# Side-chain swaps in a minibinder against PilT

The binder covers a patch of the twitching motility protein PilT, from Myxococcia, where helices, loops and part of a strand meet. The surface mixes hydrophobic side chains, exposed backbone and charged residues. All structures and binding changes here are computational predictions, not observations.

Target sequence: MRLLLDTHAALWAVSEPDALSVSAREAIVGAEEIRLSVVSPWELVIKSALGKLVLHRTVEDIWRELEREFAAQTLAVTLAHVLEVGRLAPHHGDPFDRLLIAQARVEGLTMVTRDRVFADYGVVVVRA

Starting binder, 91 residues: MNREQVILLIESIEDLLKKLEKEEDTPENRELKKVLKEALKEVKENGFIYGEDEEFKEVLQEKKKELKKIRSKIKDYKIKLMIQKIILRIN

Structure prediction before any mutation:
């Protein structure tokens, strides 16, 4: 499996693996590739700036640690990803989720997430 | 394998060896230590100069195969994740 982890799944895998499902833990340790998305730290920066999220570390420090622990490069947003958002049903998900869904579809990645909405868009999901 | 990749691979192997020093002396952990020490020696001796050589890459692919087999025998999730990181850095 080639995986795309959401932020919570990645953090739990490193710091609180008992919070992950058995399926998510097995998928992570057996994956052929693990990817992170630039969409996730972008969401963290915005939510922190708005006061909706209290972080005890900088987003940069958190994200560099995740990249190191998963031997992962963060997936950038491409034009193909942006155009794929326009093919998604217009009444679901927030902009961050919609872009993650689009990336998973274009790149052929399996999402590791607790958010069930990803499956509604034809993305293969491993429930975190 | 460029210089930065070699450094990160060495660090990942050393981190797991350090963790294993604190772990129970099981047959699985002894097998893992042996493969890790062999891999570490290879990367330190050849990775910086010969990182693009096919012979070096082939040796690392053999270590990756050995690590995948040992990973299936390990129960501790943290250790499995640390093995996984090394496997992914070998590519």
């Amino acid at each position: 499996m080639r995986l795309l982890l959401d932020t919570h799944a990645a953090l739990w895998a490193v710091s609180e693996p008992d919070a992950l499902s058995v399926s998510a833990r097995e998928a992570i340790v057996g994956a052929e590739e693990i990817r992170l998305s630039v969409v996730s730290p972008w969401e963290l920066v915005i939510k922190s700036a708005l006061g909706k999220l209290v972080l005890h570390r900088t987003v940069e420090d958190i994200w560099r640690e995740l990249e190191r622990e998963f031997a992962a490069q963060t997936l950038a947003v491409t034009l193909a990803h942006v155009l794929e958002v326009g093919r998604l049903a217009p009444h679901h998900g927030d902009p961050f989720d919609r872009l993650l869904i689009a990336q998973a579809r274009v790149e052929g990645l399996t999402m590791v997430t607790r958010d069930r909405v990803f499956a509604d868009y034809g993305v293969v999901v491993v429930r975190a | 394998m460029n210089r930065e990749q070699v450094i990160l691979l060495i660090e990942s192997i050393e981190d797991l060896l350090k963790k294993l020093e604190k772990e129970e002396d099981t047959p699985e952990n002894r097998e893992l230590k042996k493969v890790l020490k062999e891999a570490l020696k290879e990367v330190k001796e050849n990775g910086f100069i010969y990182g693009e050589d096919e012979e070096f890459k082939e040796v690392l692919q053999e270590k990756k195969k050995e690590l995948k087999k040992i990973r299936s025998k390990i129960k501790d999730y943290k250790i499995k994740l640390m093995i996984q990181k090394i496997i992914l850095r070998i590519n």

The starting design lays its fourth helix across this patch, with additional contacts from its first and third helices. Each step makes one or more swaps in the running best and is compared with it. Residues of PilT are always marked as the target's; all others belong to the binder.

Step 1. For the E11D, K85G and L88K variant, predicted affinity falls sharply. In the starting design, E11 on helix 1 forms a salt bridge with target R68, while on helix 4 K85 pairs with target E69 and L88 rests against target I34. The variant cannot be placed reliably on PilT. A shorter acid, a helix-destabilizing glycine and a charge at a hydrophobic contact could each contribute.

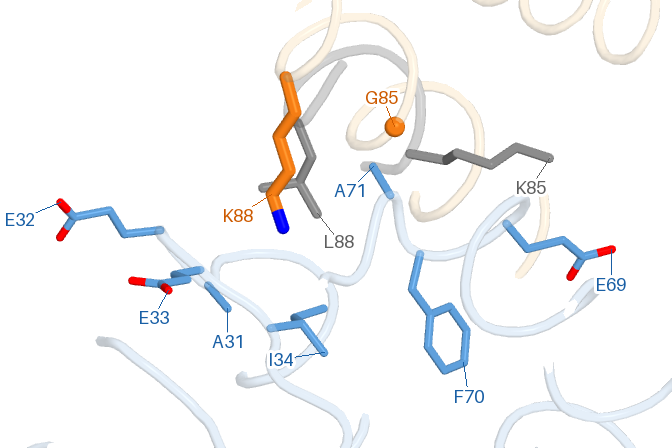
L88K and K85G near target I34, E69 and A71, with old side chains in gray, new ones in orange and target residues in blue. Only one of the repeated predictions is pictured each time, with dashes for its possible hydrogen bonds; the text follows the consensus of the predictions, so the two can differ.

Step 2. Y77Q is predicted to make a much looser binder. Y77, on helix 4, lies against target P17, R25 and V29, and with glutamine no dependable binding arrangement emerges. A flexible, polar side chain probably cannot replace the broad face of an aromatic ring.

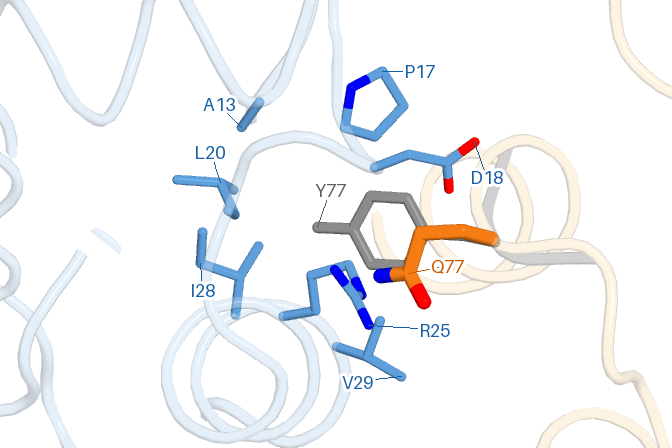
Y77Q beside target A13, P17, R25 and V29.

Step 3. Taken alone, R71Y is expected to bind far less tightly than the running best. R71 reaches from helix 3 to hydrogen-bond with the backbone of target V29, whereas the variant has no well-defined position on the target. Arginine's long, flexible chain suits reaching a backbone carbonyl, and a rigid tyrosine may be unable to match that geometry.

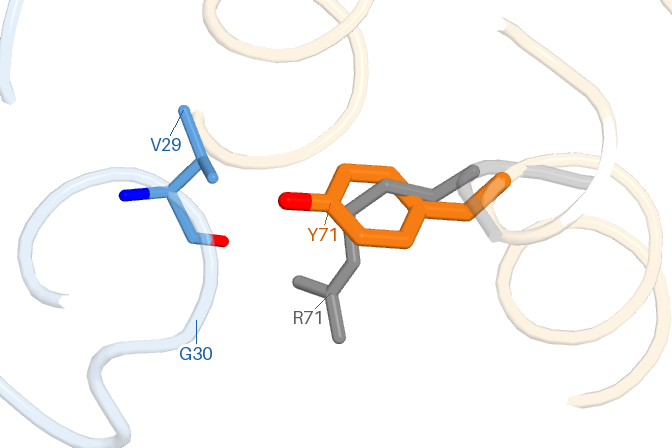
R71Y beside target V29 and G30.

Step 4. Following L88V, modelled binding is weaker. Leucine touches target I34 in the strand, while the shorter valine touches target A71 instead. Along the same helix, Q84 loses its hydrogen bond to the backbone of target I28, and K85 its salt bridge with target E69. This suggests that position 88 influences how its neighbours sit.

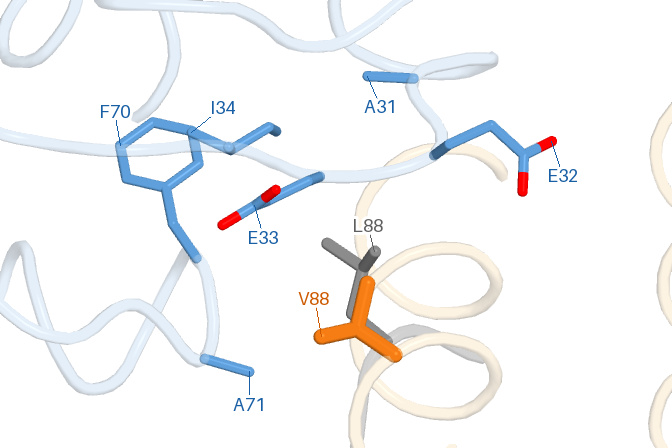
L88V near target E32, I34 and A71.

Step 5. For the L81N variant, computed affinity drops steeply. L81 lies midway along the binding face of helix 4, against target V29, and asparagine leaves no trustworthy model of the complex. The small polar amide likely offers neither the shape nor the hydrophobic surface that this spot accommodates.

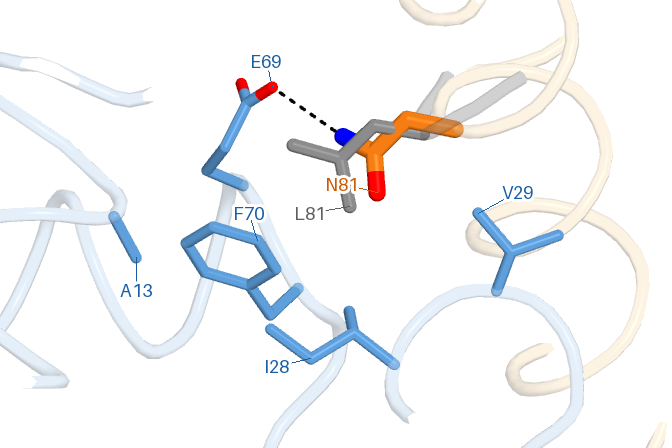
L81N among target I28, V29 and F70.

Step 6. Q5S, V6I and K19E together leave predicted binding neither tighter nor looser. These helix 1 positions make no lasting contact with PilT before or after the swaps. Q84 picks up a hydrogen bond to the backbone of target V29 without evident benefit, and the starting design remains the running best.

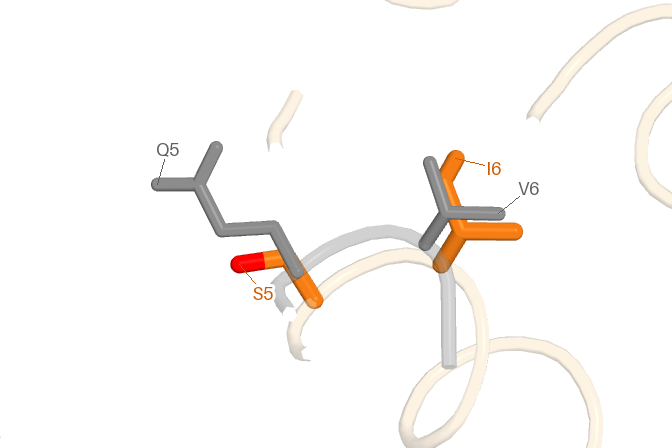
Q5S and V6I, with no target residue close enough to draw.

Step 7. On its own, I49K is expected to bind more tightly than the running best. Position 49 is in a loop, and neither isoleucine nor lysine keeps a contact with the target, so the contacts do not explain the gain. I49K is carried forward.

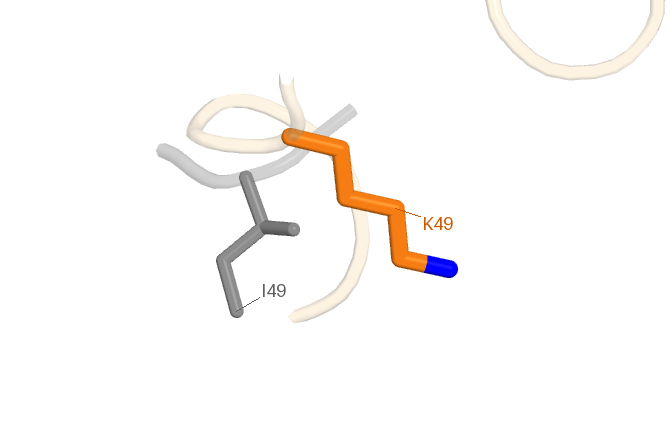
I49K, with no target residue near enough to appear.

Step 8. Following L88I, the binder is predicted to hold the target more weakly. Leucine here touches target E32 and I34; isoleucine keeps the latter but trades the former for target A71. L81 gains contact with target V29, but as with valine, the Q84 bond to target I28 and the K85 salt bridge with target E69 disappear. Branching next to the backbone may fit poorly alongside the present neighbours.

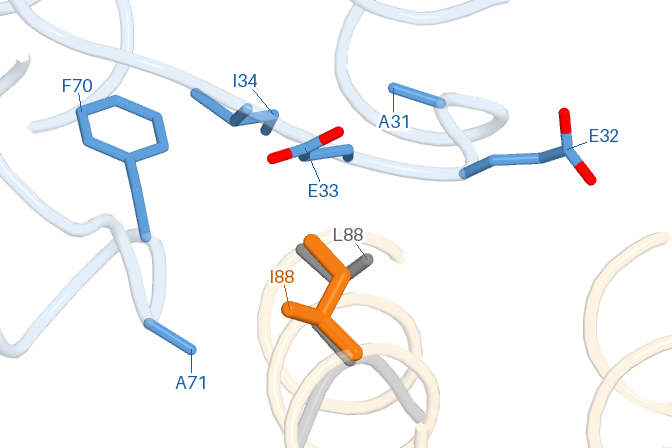
L88I near target E32, I34 and A71.

Step 9. For the D15E, Y77F and Q84N variant, predicted affinity rises. Where D15 on helix 1 has no stable contact, the longer E15 forms a salt bridge with target R68, though it also approaches the like charge of target E69. F77 keeps tyrosine's contacts and adds target A13, so the hydroxyl appears dispensable. On helix 4, the shorter N84 retains hydrogen bonds to the backbone of target I28 and A31, and still touches target V29 while losing the bond to it. No single swap can be credited, and all three are carried forward.

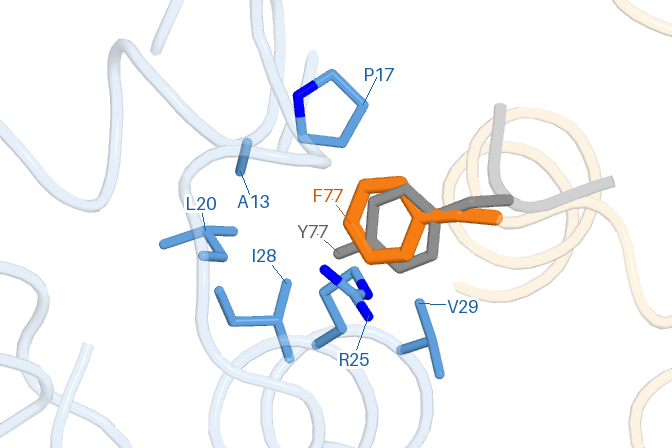
Y77F beside target A13, P17, R25 and V29.

Step 10. L88I, made on the new running best, gives a tighter binder in the prediction. Leucine touches target E32, I34 and A71, and isoleucine keeps the last two. K85 again loses its salt bridge with target E69, but this time position 84 holds its bond to target I28 and gains one to the backbone of target V29. The reversal from step 8 plausibly reflects a better fit with asparagine one helical turn away, although positions 15 and 77 also differ. L88I is kept.

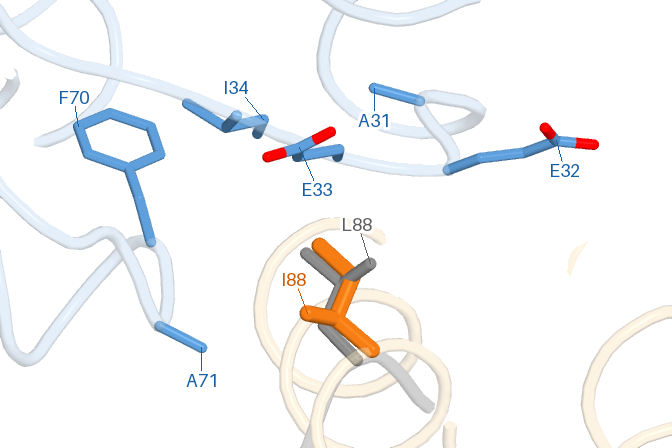
L88I with target E32, I34, F70 and A71.

Step 11. Taken alone, L81I is expected to bind much less tightly. Leucine now rests against target F70. Isoleucine touches target I28 and V29 as well, and K85 regains its salt bridge, but F77 loses target A13 and I88 loses target I34. The differently branched side chain may shift the helix, adding local contacts at the expense of packing on either side.

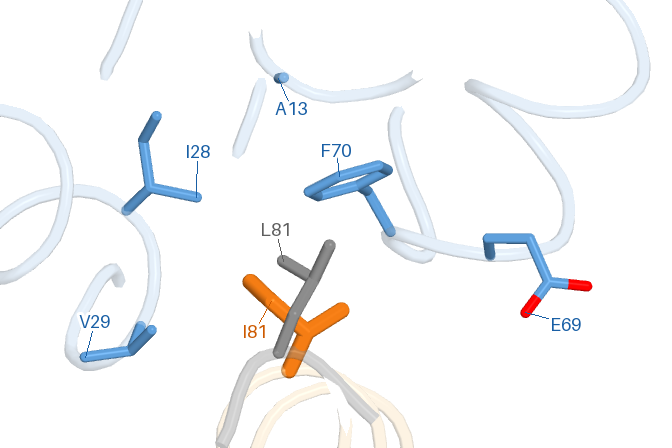
L81I among target I28, V29 and F70.

Step 12. Following K85Y, computed binding is far weaker. Lysine lies against target E69 and A71. Tyrosine keeps both, adds target F70 and hydrogen-bonds to the backbone of target E69 and F70, while E15 no longer sits close to target E69. However, N84 loses its bond to target I28 and I88 leaves target I34. Making room for the ring seems to cost more than its new contacts return.

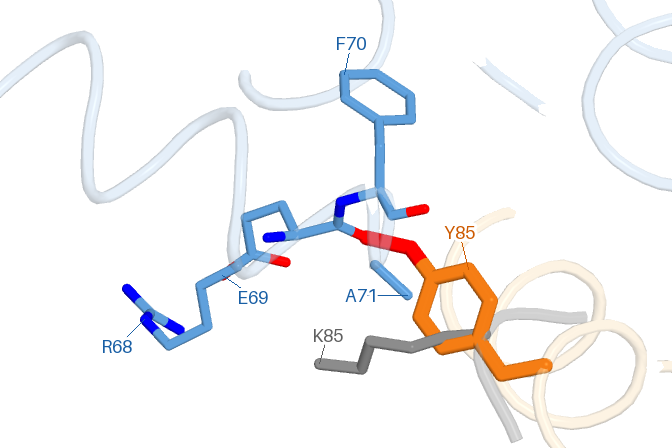
K85Y beside target R68, E69, F70 and A71.

Step 13. For the F77I variant, modelled affinity falls a long way. Phenylalanine spans target A13, P17, R25 and V29, whereas isoleucine reaches only the last. L81 gains target V29 and the K85 salt bridge returns, without making up the loss. Together with step 2, this suggests that position 77 needs the reach and flat surface of a ring, beyond simple hydrophobicity.

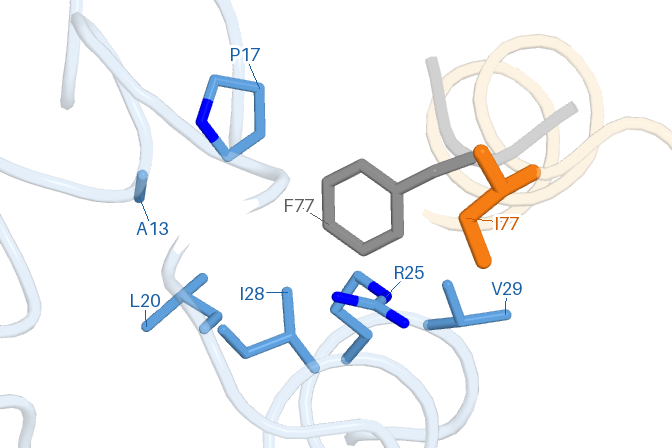
F77I beside target A13, P17, R25 and V29.

Step 14. K80F, N84H and I88V together are predicted to make a far looser binder. In the running best, K80 on helix 4 leans on target V29, N84 bonds to the nearby target backbone, and I88 touches target I34 and A71. The variant has no reliable placement. Histidine may fail to reproduce the amide's hydrogen bonds, but the added bulk at 80 or the smaller side chain at 88 could matter as much.

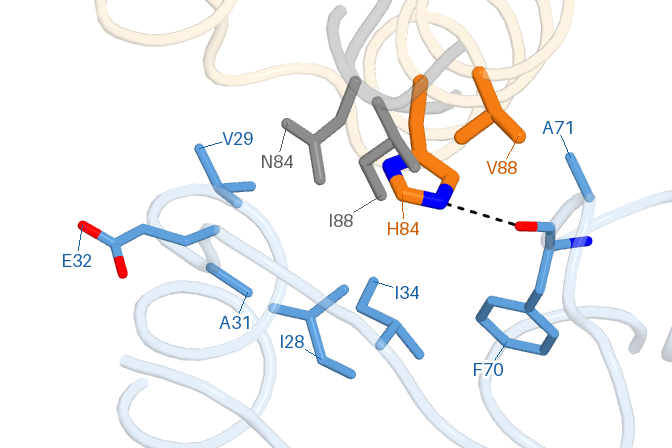
N84H and I88V near target I28, V29, A31, I34 and A71.

Step 15. By itself, L81G is expected to bind much less tightly than the running best. Leucine's contact with target F70 goes, and glycine only grazes target V29. F77 trades target A13 and P17 for target E26, and R71 loses its backbone hydrogen bond. N84 gains target G30 and K85 recovers its salt bridge, but these do not compensate. Removing the side chain probably leaves a gap and lets the helix settle differently.

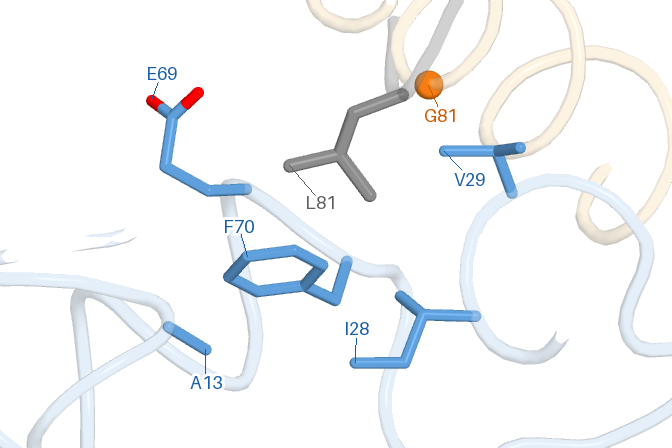
L81G among target I28, V29 and F70.

Step 16. Following K80Y, L81W and R89E, predicted binding weakens greatly. The original helix 4 residues touch target V29, F70 and A71 respectively, and the variant yields no credible complex. Two large rings may crowd the interface, and glutamate may be repelled by nearby acidic target residues, but these effects cannot be separated.

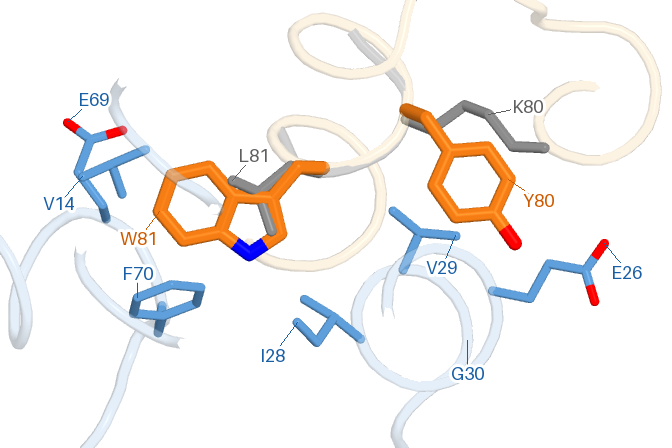
L81W and K80Y, with the variant laid onto the earlier design's pose, near target E26, V29, G30 and F70.

Step 17. For the N91R variant, computed affinity stays about level. N91, the binder's last residue, only brushes target E32, and arginine makes no persistent contact despite that nearby opposite charge. The chain end may be too mobile to hold a salt bridge, and the swap is not kept.

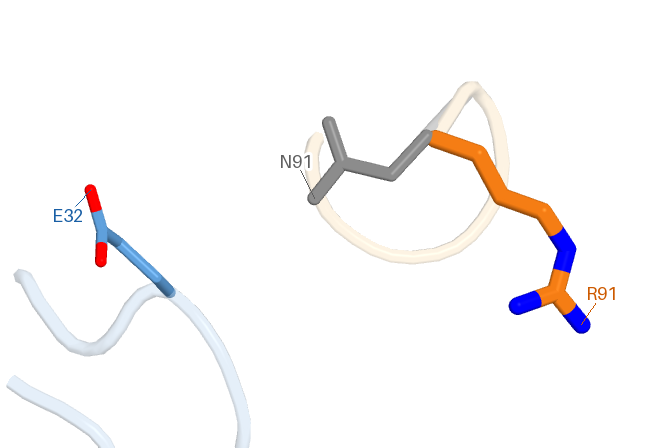
N91R near target E32.

The overall best is the design from step 10, carrying D15E, I49K, Y77F, Q84N and L88I. It is predicted to bind far better than the starting design, and its interface is modelled with confidence.

Final sequence: MNREQVILLIESIEELLKKLEKEEDTPENRELKKVLKEALKEVKENGFKYGEDEEFKEVLQEKKKELKKIRSKIKDFKIKLMINKIIIRIN

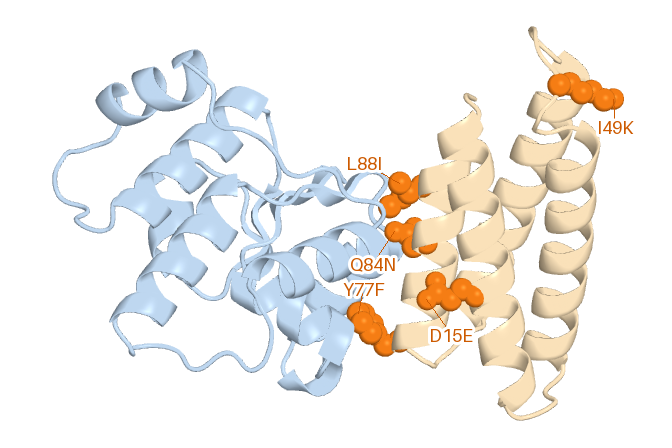
The whole final complex, with the target in pale blue, the binder in pale orange and the side chains that differ from the start as orange spheres.

Against this target, the predictions favor a closely fitted helix 4 that combines hydrophobic packing with hydrogen bonds to exposed backbone. Position 77 calls for an aromatic ring, phenylalanine in the best design, over target A13, P17, R25 and V29. Position 81 favors leucine, which rests against target F70. Position 84 suits an amide, with asparagine bonding to the backbone of target I28, V29 and A31. Position 88 favors a hydrophobic side chain that reaches target I34, and isoleucine beats leucine only in the design that also has E15, F77 and N84.

Around this core, the predictions favor keeping R71 on the backbone of target V29 and K85 against target E69 and A71, while K80 and R89 supply further packing. Lysine is preferred to isoleucine at loop position 49, for no reason visible in the contacts. The swaps to avoid are those that remove the ring at 77, alter the shape or polarity of L81, or put tyrosine at 71 or 85. Extra local contacts and the K85 salt bridge, which the best design lacks, appear to be a poor trade for the packing of F77 and I88.